The target was PurS, a subunit of the bacterial purine biosynthesis enzyme phosphoribosylformylglycinamidine synthase. The binding site spanned a helix, neighbouring strands and adjoining loops.

Target sequence: MQKKYQAQIYVTLRPSVLDPAGVAVQSGLKNLGYDNVEQVRIGKYIEMKLTAASEEEARQQLERACDQLLANPVIENYRFDLKEMTTASKADV

Starting binder, a 123-residue nanobody: EVQLVESGGGLVQPGGSLTLSCAASGFTFSYRAMAWYRQAPGKKRELVAGITASGKTNYMDSVKGRFTISRDNAKNSVYLQMNSLRAEDTAVYYCATSDSANAADEEEDISLWGQGTLVTVSS

This is the structural model for those sequences.
């Protein structure tokens, strides 16, 4: 029986990799008076929907997608959350 | 919540073998990369072996061919098989996990540490 899943995928640079966008954002925040902000890291947030027979199958599909396309495994880390989708009243179930 | 409990440490002679086990709690275990680190007296903690959520492994050079990391997602457990032990392998061994699925090989990636298990290699 196929189930529908919502995935929330987070892709960030590995800690050892320089993040020029993060550095630029930190500089901008400092210019606005946020002197207490250290190290800013910028990543990607990806939402997608998929069908699978189980959460485990969905997880394995997402792992393959991240490894093949959504992340560069040499320089990026990823994590994701999966939620099984319910019909029209998602918040109620 | 994820908890990590190591076991299997002890005193062993050079050339001997030990298997370390680490039990994790929670269903998120299968989503997360796992690692073993070690710390010898007077040294900084160092990566020994890592395993991604999908099962890809990596090892520090000095243990390649002697140590094997593995995981059992059904038991929420990660293992370190240590063979051909040497005196320089004496250390406290820590189980560790990352929030990420593909990396636990930098200490900044680690979100949870076990309390450690002592391995002593001595005649």
């Amino acid at each position: 029986m196929q189930k529908k899943y919502q995935a929330q995928i987070y892709v960030t640079l590995r800690p050892s990799v320089l993040d020029p966008a993060g550095v630029a954002v930190q500089s901008g925040l400092k210019n606005l008076g946020y002197d207490n902000v250290e190290q800013v890291r910028i990543g990607k947030y990806i939402e997608m929907k998929l069908t699978a027979a189980s959460e485990e199958e969905a997880r394995q599909q997402l792992e393959r997608a991240c490894d093949q396309l959504l992340a560069n495994p040499v320089i990026e880390n990823y994590r994701f959350d999966l939620k099984e989708m319910t019909t029209a009243s998602k918040a109620d179930v | 919540e994820v908890q990590l409990v190591e076991s299997g440490g002890g005193l062993v002679q050079p050339g001997g073998s030990l298997t370390l086990s680490c039990a994790a709690s929670g269903f998120t275990f299968s989503y997360r990369a796992m690692a073993w680190y070690r710390q010898a007296p007077g040294k900084k903690r160092e990566l020994v072996a890592g395993i991604t959520a999908s099962g890809k492994t990596n090892y520090m050079d000095s243990v390649k061919g002697r140590f094997t990391i593995s995981r059992d997602n059904a038991k929420n457990s990660v293992y370190l098989q240590m063979n051909s032990l040497r005196a320089e392998d004496t250390a406290v061994y820590y189980c560790a996990t990352s929030d990420s699925a593909n990396a636990a090989d930098e200490e900044e990636d680690i979100s949870l540490w076990g309390q450690g298990t002592l391995v002593t290699v001595s005649s």

All structures and binding outcomes reported here were computed, and none was measured. Numbering runs sequentially along each chain and follows no antibody scheme.

In the starting design, binder CDR1 residues S30 and Y31 lay against the target helix around R59. In CDR3, binder residues 100 to 102 met target strand residues E76 to Y78, while the acidic D105, E106, E108 and D109 faced the target loop formed by R14, P15 and S16.

The first design carried Y31F in CDR1, which made the binder less sticky toward the target in the prediction. The tyrosine had hydrogen-bonded to target E55 and rested against R59, F80 and L82. Phenylalanine keeps the ring but lacks the hydroxyl, suggesting that the bond to E55 mattered, although the variant could not be placed reliably.

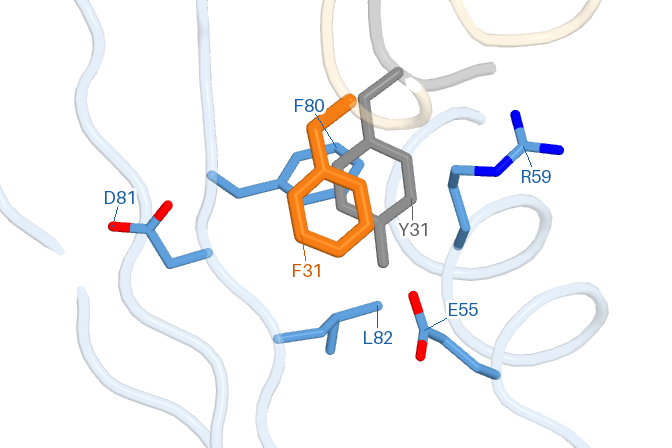
Y31F is shown with the old side chain in gray, the new one in orange, and target E55, R59, F80, D81 and L82 in blue. Dashes in these pictures mark polar contacts in a single prediction; a bond that most other predictions lack is treated as absent in the text.

The model indicated that D109E in CDR3 strengthened the interface. Glutamate retained the aspartate's packing against target P15 and its hydrogen bond to N77, and added a salt bridge to R14, probably through the reach of its extra methylene group. Binder E106 also gained a salt bridge to R14. This variant became the working design.

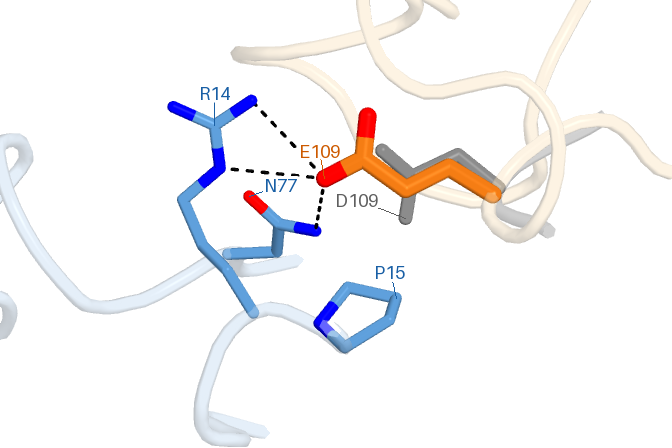
D109E is shown with target R14, P15 and N77.

After the neighbouring replacement E108L, the binder was predicted to bind more loosely. The glutamate had lain against target P15, whereas leucine found no lasting partner. Contacts also shifted elsewhere: binder E107 took over from E106 in pairing with target R14, and binder A101 reached target F80, while binder S30 lost its bond to R59 and S100 its packing against N77. The replacement was not kept.

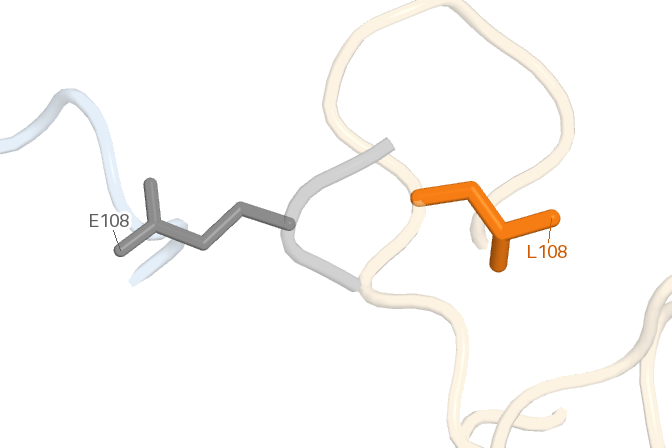
E108L is shown with the old binder laid onto the new pose and no target residue near enough to draw.

Placed together in the working design, S100P and E109D appeared strongly unfavorable to predicted binding. Binder S100 had rested against target N77, and E109 had engaged R14, P15 and N77. The variant gave no dependable binding geometry. Proline may have constrained the CDR3 backbone, and the return to aspartate undid the earlier gain, but the two effects were not separated.

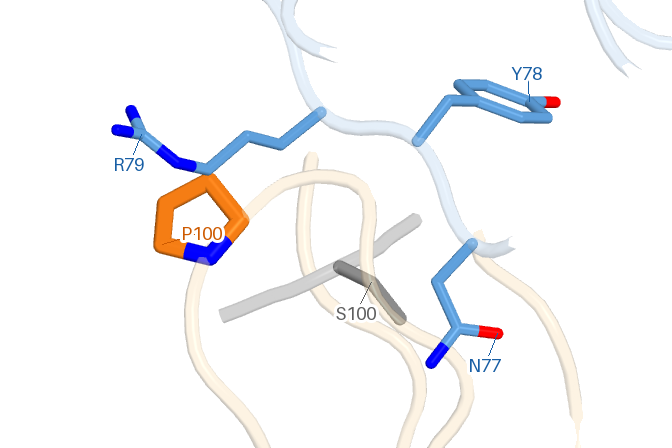
S100P is shown with target N77, Y78 and R79, with the variant laid onto the earlier design's pose.

The CDR3 replacement N102S reduced the binder's predicted affinity. Asparagine had hydrogen-bonded to the backbone of target E76 and Y78 and packed against N77 and Y78. Serine kept the Y78 contacts and formed a hydrogen bond to N77, but lost the E76 bond and the N77 packing. Its short side chain apparently spanned less of the strand than the amide did.

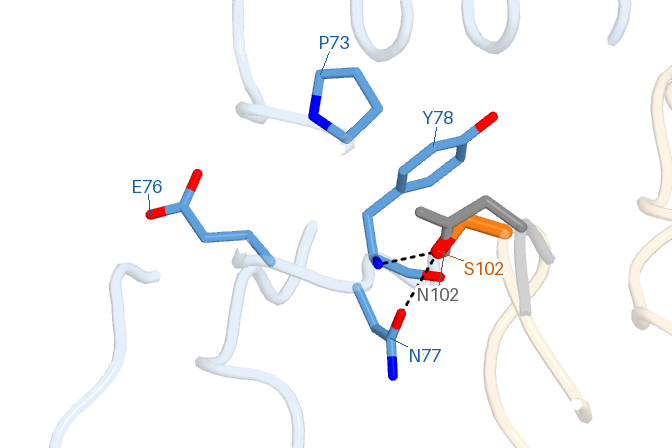
N102S is shown with target P73, E76, N77 and Y78.

According to the model, E108Y greatly weakened the interface. A bulky, neutral ring replaced the glutamate that had touched target P15, and the binder could no longer be positioned with confidence. Together with the leucine result, this suggested that the position preferred a flexible, charged side chain to a more hydrophobic one.

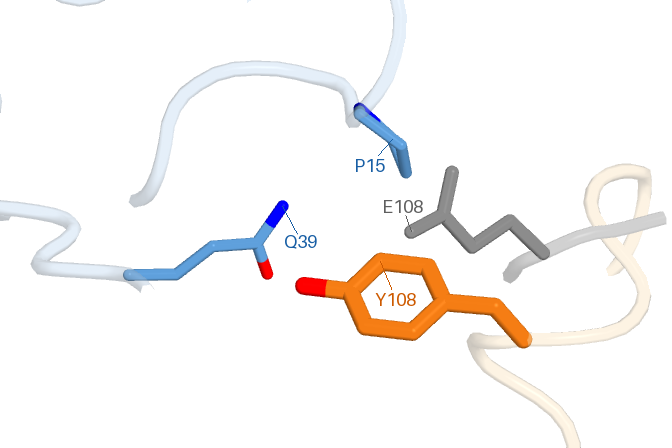
E108Y is shown with target P15 and Q39.

With N102P, the binder was expected to bind far more loosely. No reliable arrangement emerged, so the new contacts were unknown. Proline lacks the side-chain amide that had bonded to the backbone of target E76 and Y78, and it also restricts the binder's own backbone. Either could have disrupted the fit along the strand.

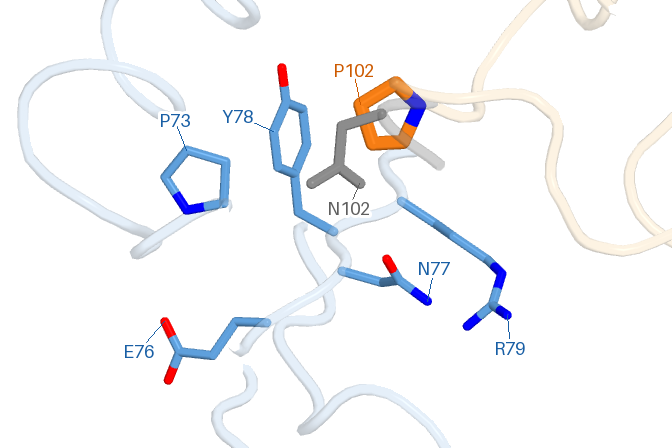
N102P is shown with target P73 and E76 to R79.

The combination of A53S in CDR2 and A101Q in CDR3 appeared favorable to predicted binding. Binder A53 had only grazed target R59 and E63, whereas the serine hydroxyl hydrogen-bonded to E63. Binder Q101 preserved the alanine's main-chain hydrogen bond and packing with target Y78, and extended along R79 and F80 to bond with the F80 backbone. Both replacements added polar contacts, and neither could be credited alone. Both joined E109 in the working design.

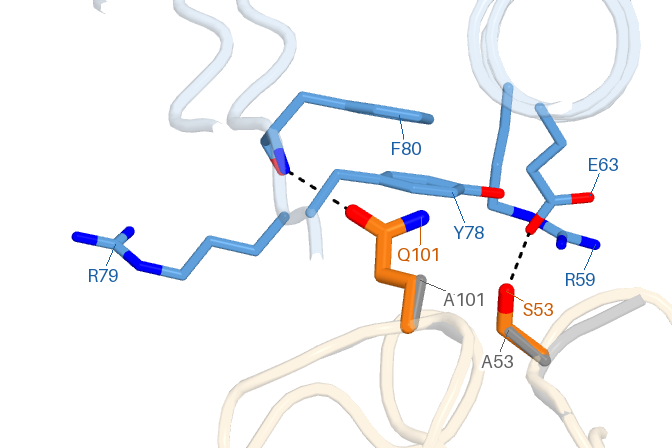
A101Q and A53S are shown with target R59, E63, Y78, R79 and F80.

D99R in CDR3 left the binder about as sticky as before in the prediction. Both aspartate and arginine made only glancing contact with target R79, which probably explained why reversing the charge mattered so little. The working design retained D99.

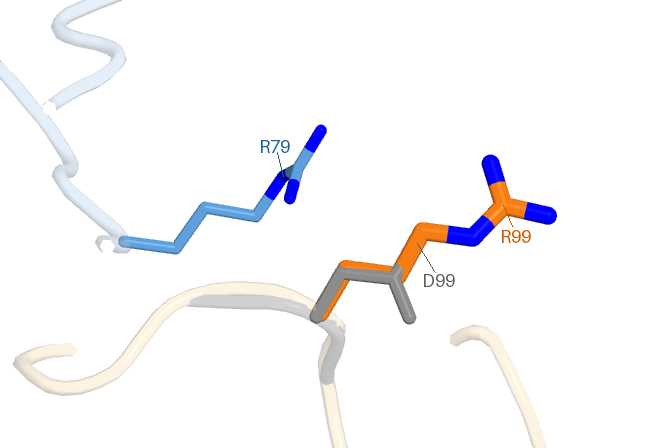
D99R is shown with target R79.

The model reported that S30W in CDR1, combined with S100Q in CDR3, weakened the interface. Binder S30 had only brushed target R59 and E63 in the working design, and tryptophan packed against E56 and R59. Binder Q100 kept the contact with target N77 and added a hydrogen bond to the Y78 backbone. However, a salt bridge between binder K56 and target D67 disappeared. That loss may have outweighed the local gains, though it could not be assigned to either replacement.

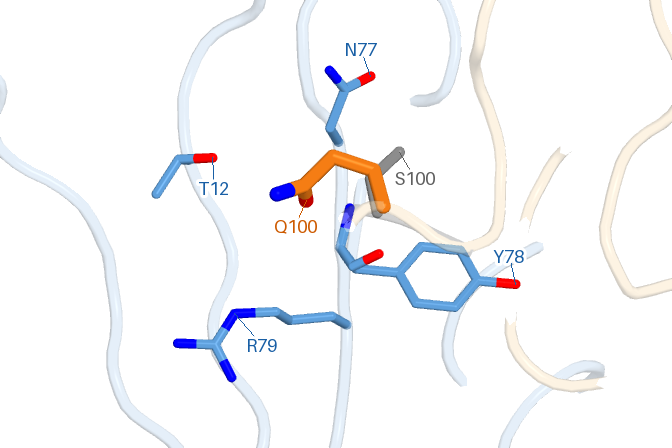
S100Q is shown with target T12, N77, Y78 and R79.

After S100F alone, the binder was predicted to bind more tightly. Serine had packed only against target N77, while phenylalanine covered both N77 and Y78. The broad aromatic ring presumably offered a better packing surface for this part of the strand. F100 was carried forward into the working design.

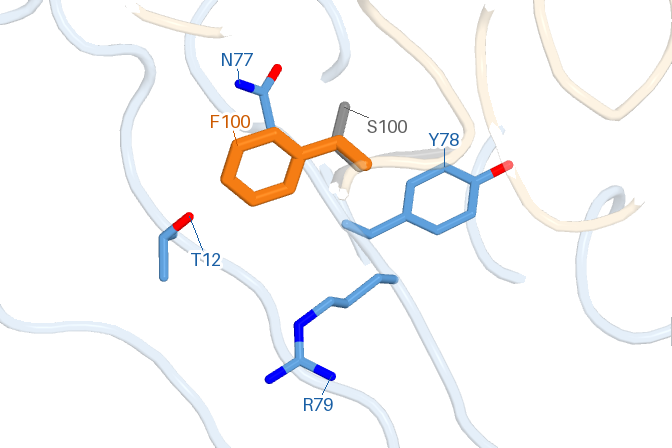
S100F is shown with target T12, N77, Y78 and R79.

Introduced together, S54R in CDR2 and D105A in CDR3 seemed of little consequence for predicted binding. Binder R54 kept the serine's contact with target E63, reached R64 and formed a salt bridge with D67, but binder K56 lost its own bridge to D67. Alanine at binder position 105 gave up the salt bridge to target R14, while binder A103 gained packing against N77. The gains and losses may have cancelled, and neither replacement was retained.

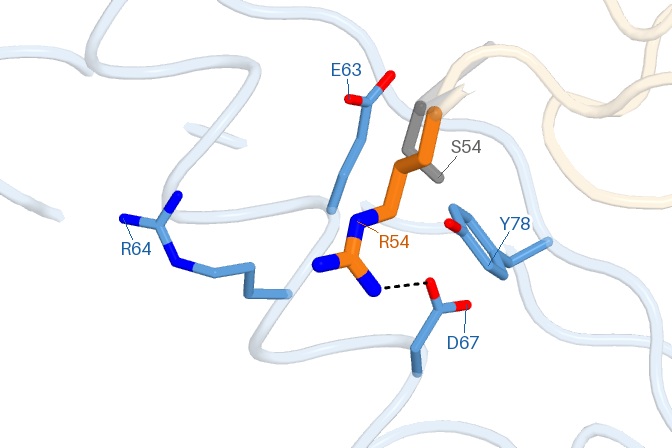
S54R is shown with target E63, R64, D67 and Y78.

E108I rendered the binder much less sticky in the model. Like leucine, isoleucine lost the contact with target P15 and made no stable substitute. Binder E106 also lost its salt bridge to target R14 and its hydrogen bonds to S16, and binder E107 engaged those residues instead. This recurring shift suggested that E108 helped keep the acidic stretch of CDR3 aligned with the target loop.

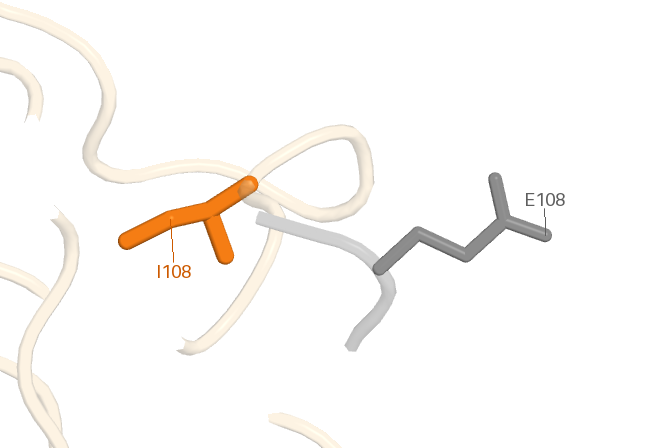
E108I is shown with the old binder laid onto the new pose and no target residue near enough to draw.

The modelled interface was greatly weakened by Y31E. Glutamate packed against target R59 and formed a salt bridge with it, but lost the tyrosine's hydrogen bond to E55 and its packing against F80 and L82. It also brought a negative charge close to target D81. The new ion pair was apparently a poor exchange for a ring covering hydrophobic surface.

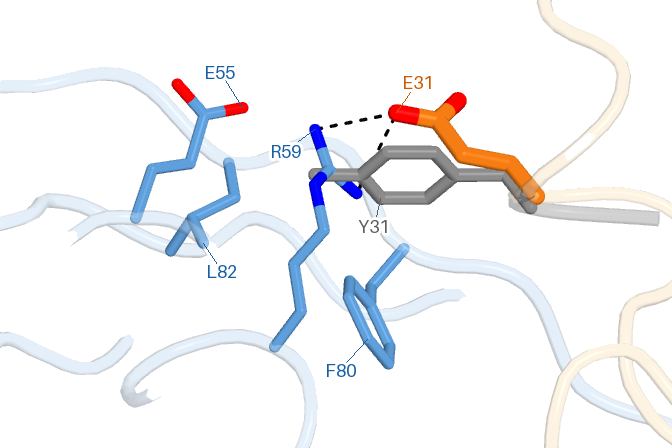
Y31E is shown with target E55, R59, F80 and L82.

The design carrying S30R and F100S was predicted to bind far more loosely. Binder R30 formed salt bridges with target E56 and E63 in place of the hydrogen bond from the serine's backbone to R59. Restoring serine at position 100 removed the packing against target Y78, and binder Y31 lost contact with F80. Reduced aromatic packing was a plausible cause, although the share due to each replacement was unresolved.

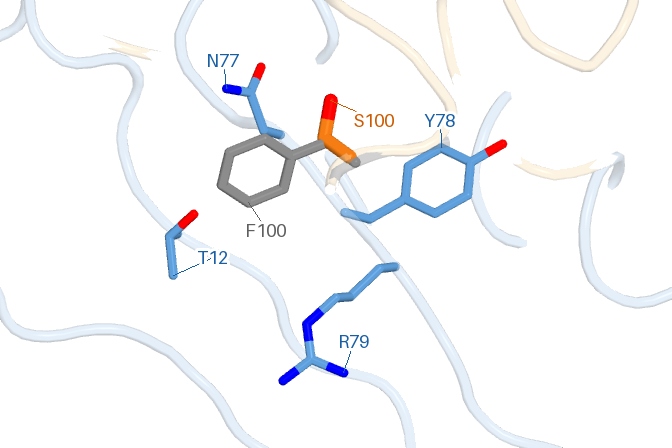
F100S is shown with target T12, N77, Y78 and R79.

In the working design, Y31D together with E106A appeared highly unfavorable to computed binding. Binder D31 made only a salt bridge to target R59, losing the tyrosine's contacts with E55, F80 and L82. Binder A106 lacked the carboxylate that had paired with target R14 and bonded to the side chain and backbone of S16. Two separate parts of the interface thus lost contacts, and either or both could have caused the decline.

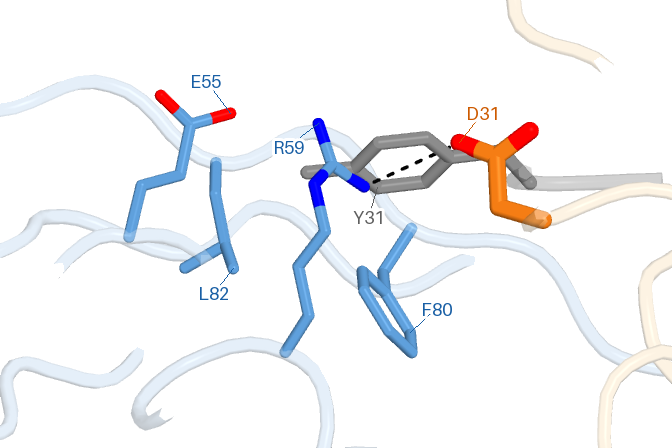
Y31D is shown with target E55, R59, F80 and L82.

The best design overall carried A53S, S100F, A101Q and D109E. Its predicted binding was far better than that of the starting nanobody, and its interface was modelled with moderate confidence.

Final sequence: EVQLVESGGGLVQPGGSLTLSCAASGFTFSYRAMAWYRQAPGKKRELVAGITSSGKTNYMDSVKGRFTISRDNAKNSVYLQMNSLRAEDTAVYYCATSDFQNAADEEEEISLWGQGTLVTVSS

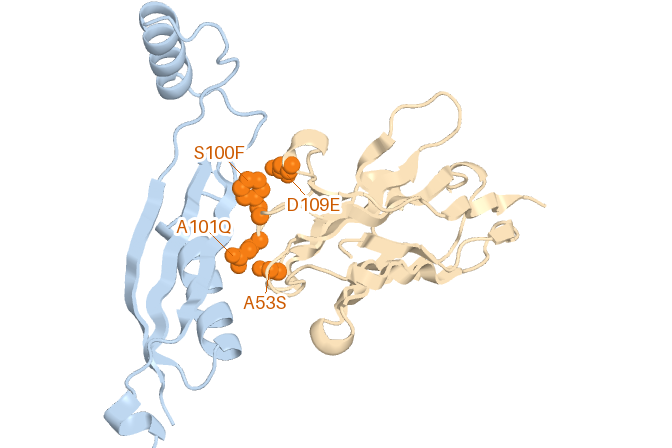
The final complex is shown with the target in pale blue, the binder in pale orange, and the side chains that differ from the start as orange spheres.

The predictions favored a binder that engaged three parts of PurS. At the target helix, they favored tyrosine at binder position 31, with its hydroxyl bonded to E55 and its ring against R59 and the nearby F80 and L82. Binder S53 and K56 supplied polar partners for target E63 and D67. Along the target strand from E76 to F80, the preferred binder had an aromatic ring at 100, glutamine at 101 (assessed only together with S53) and asparagine at 102, with both amides bonding to the target backbone. At the target loop from R14 to S16, the predictions favored an acidic CDR3 stretch that retained E106 and E108 and had the longer glutamate at 109.

They disfavored phenylalanine or acidic residues at binder position 31, serine or proline at 102, and hydrophobic or aromatic residues at 108. Bulky residues at 30, proline at 100 and alanine at 106 also fared poorly, though only in paired replacements. Added contacts were favored when they extended the existing interface, whereas new salt bridges that displaced established contacts brought no predicted gain.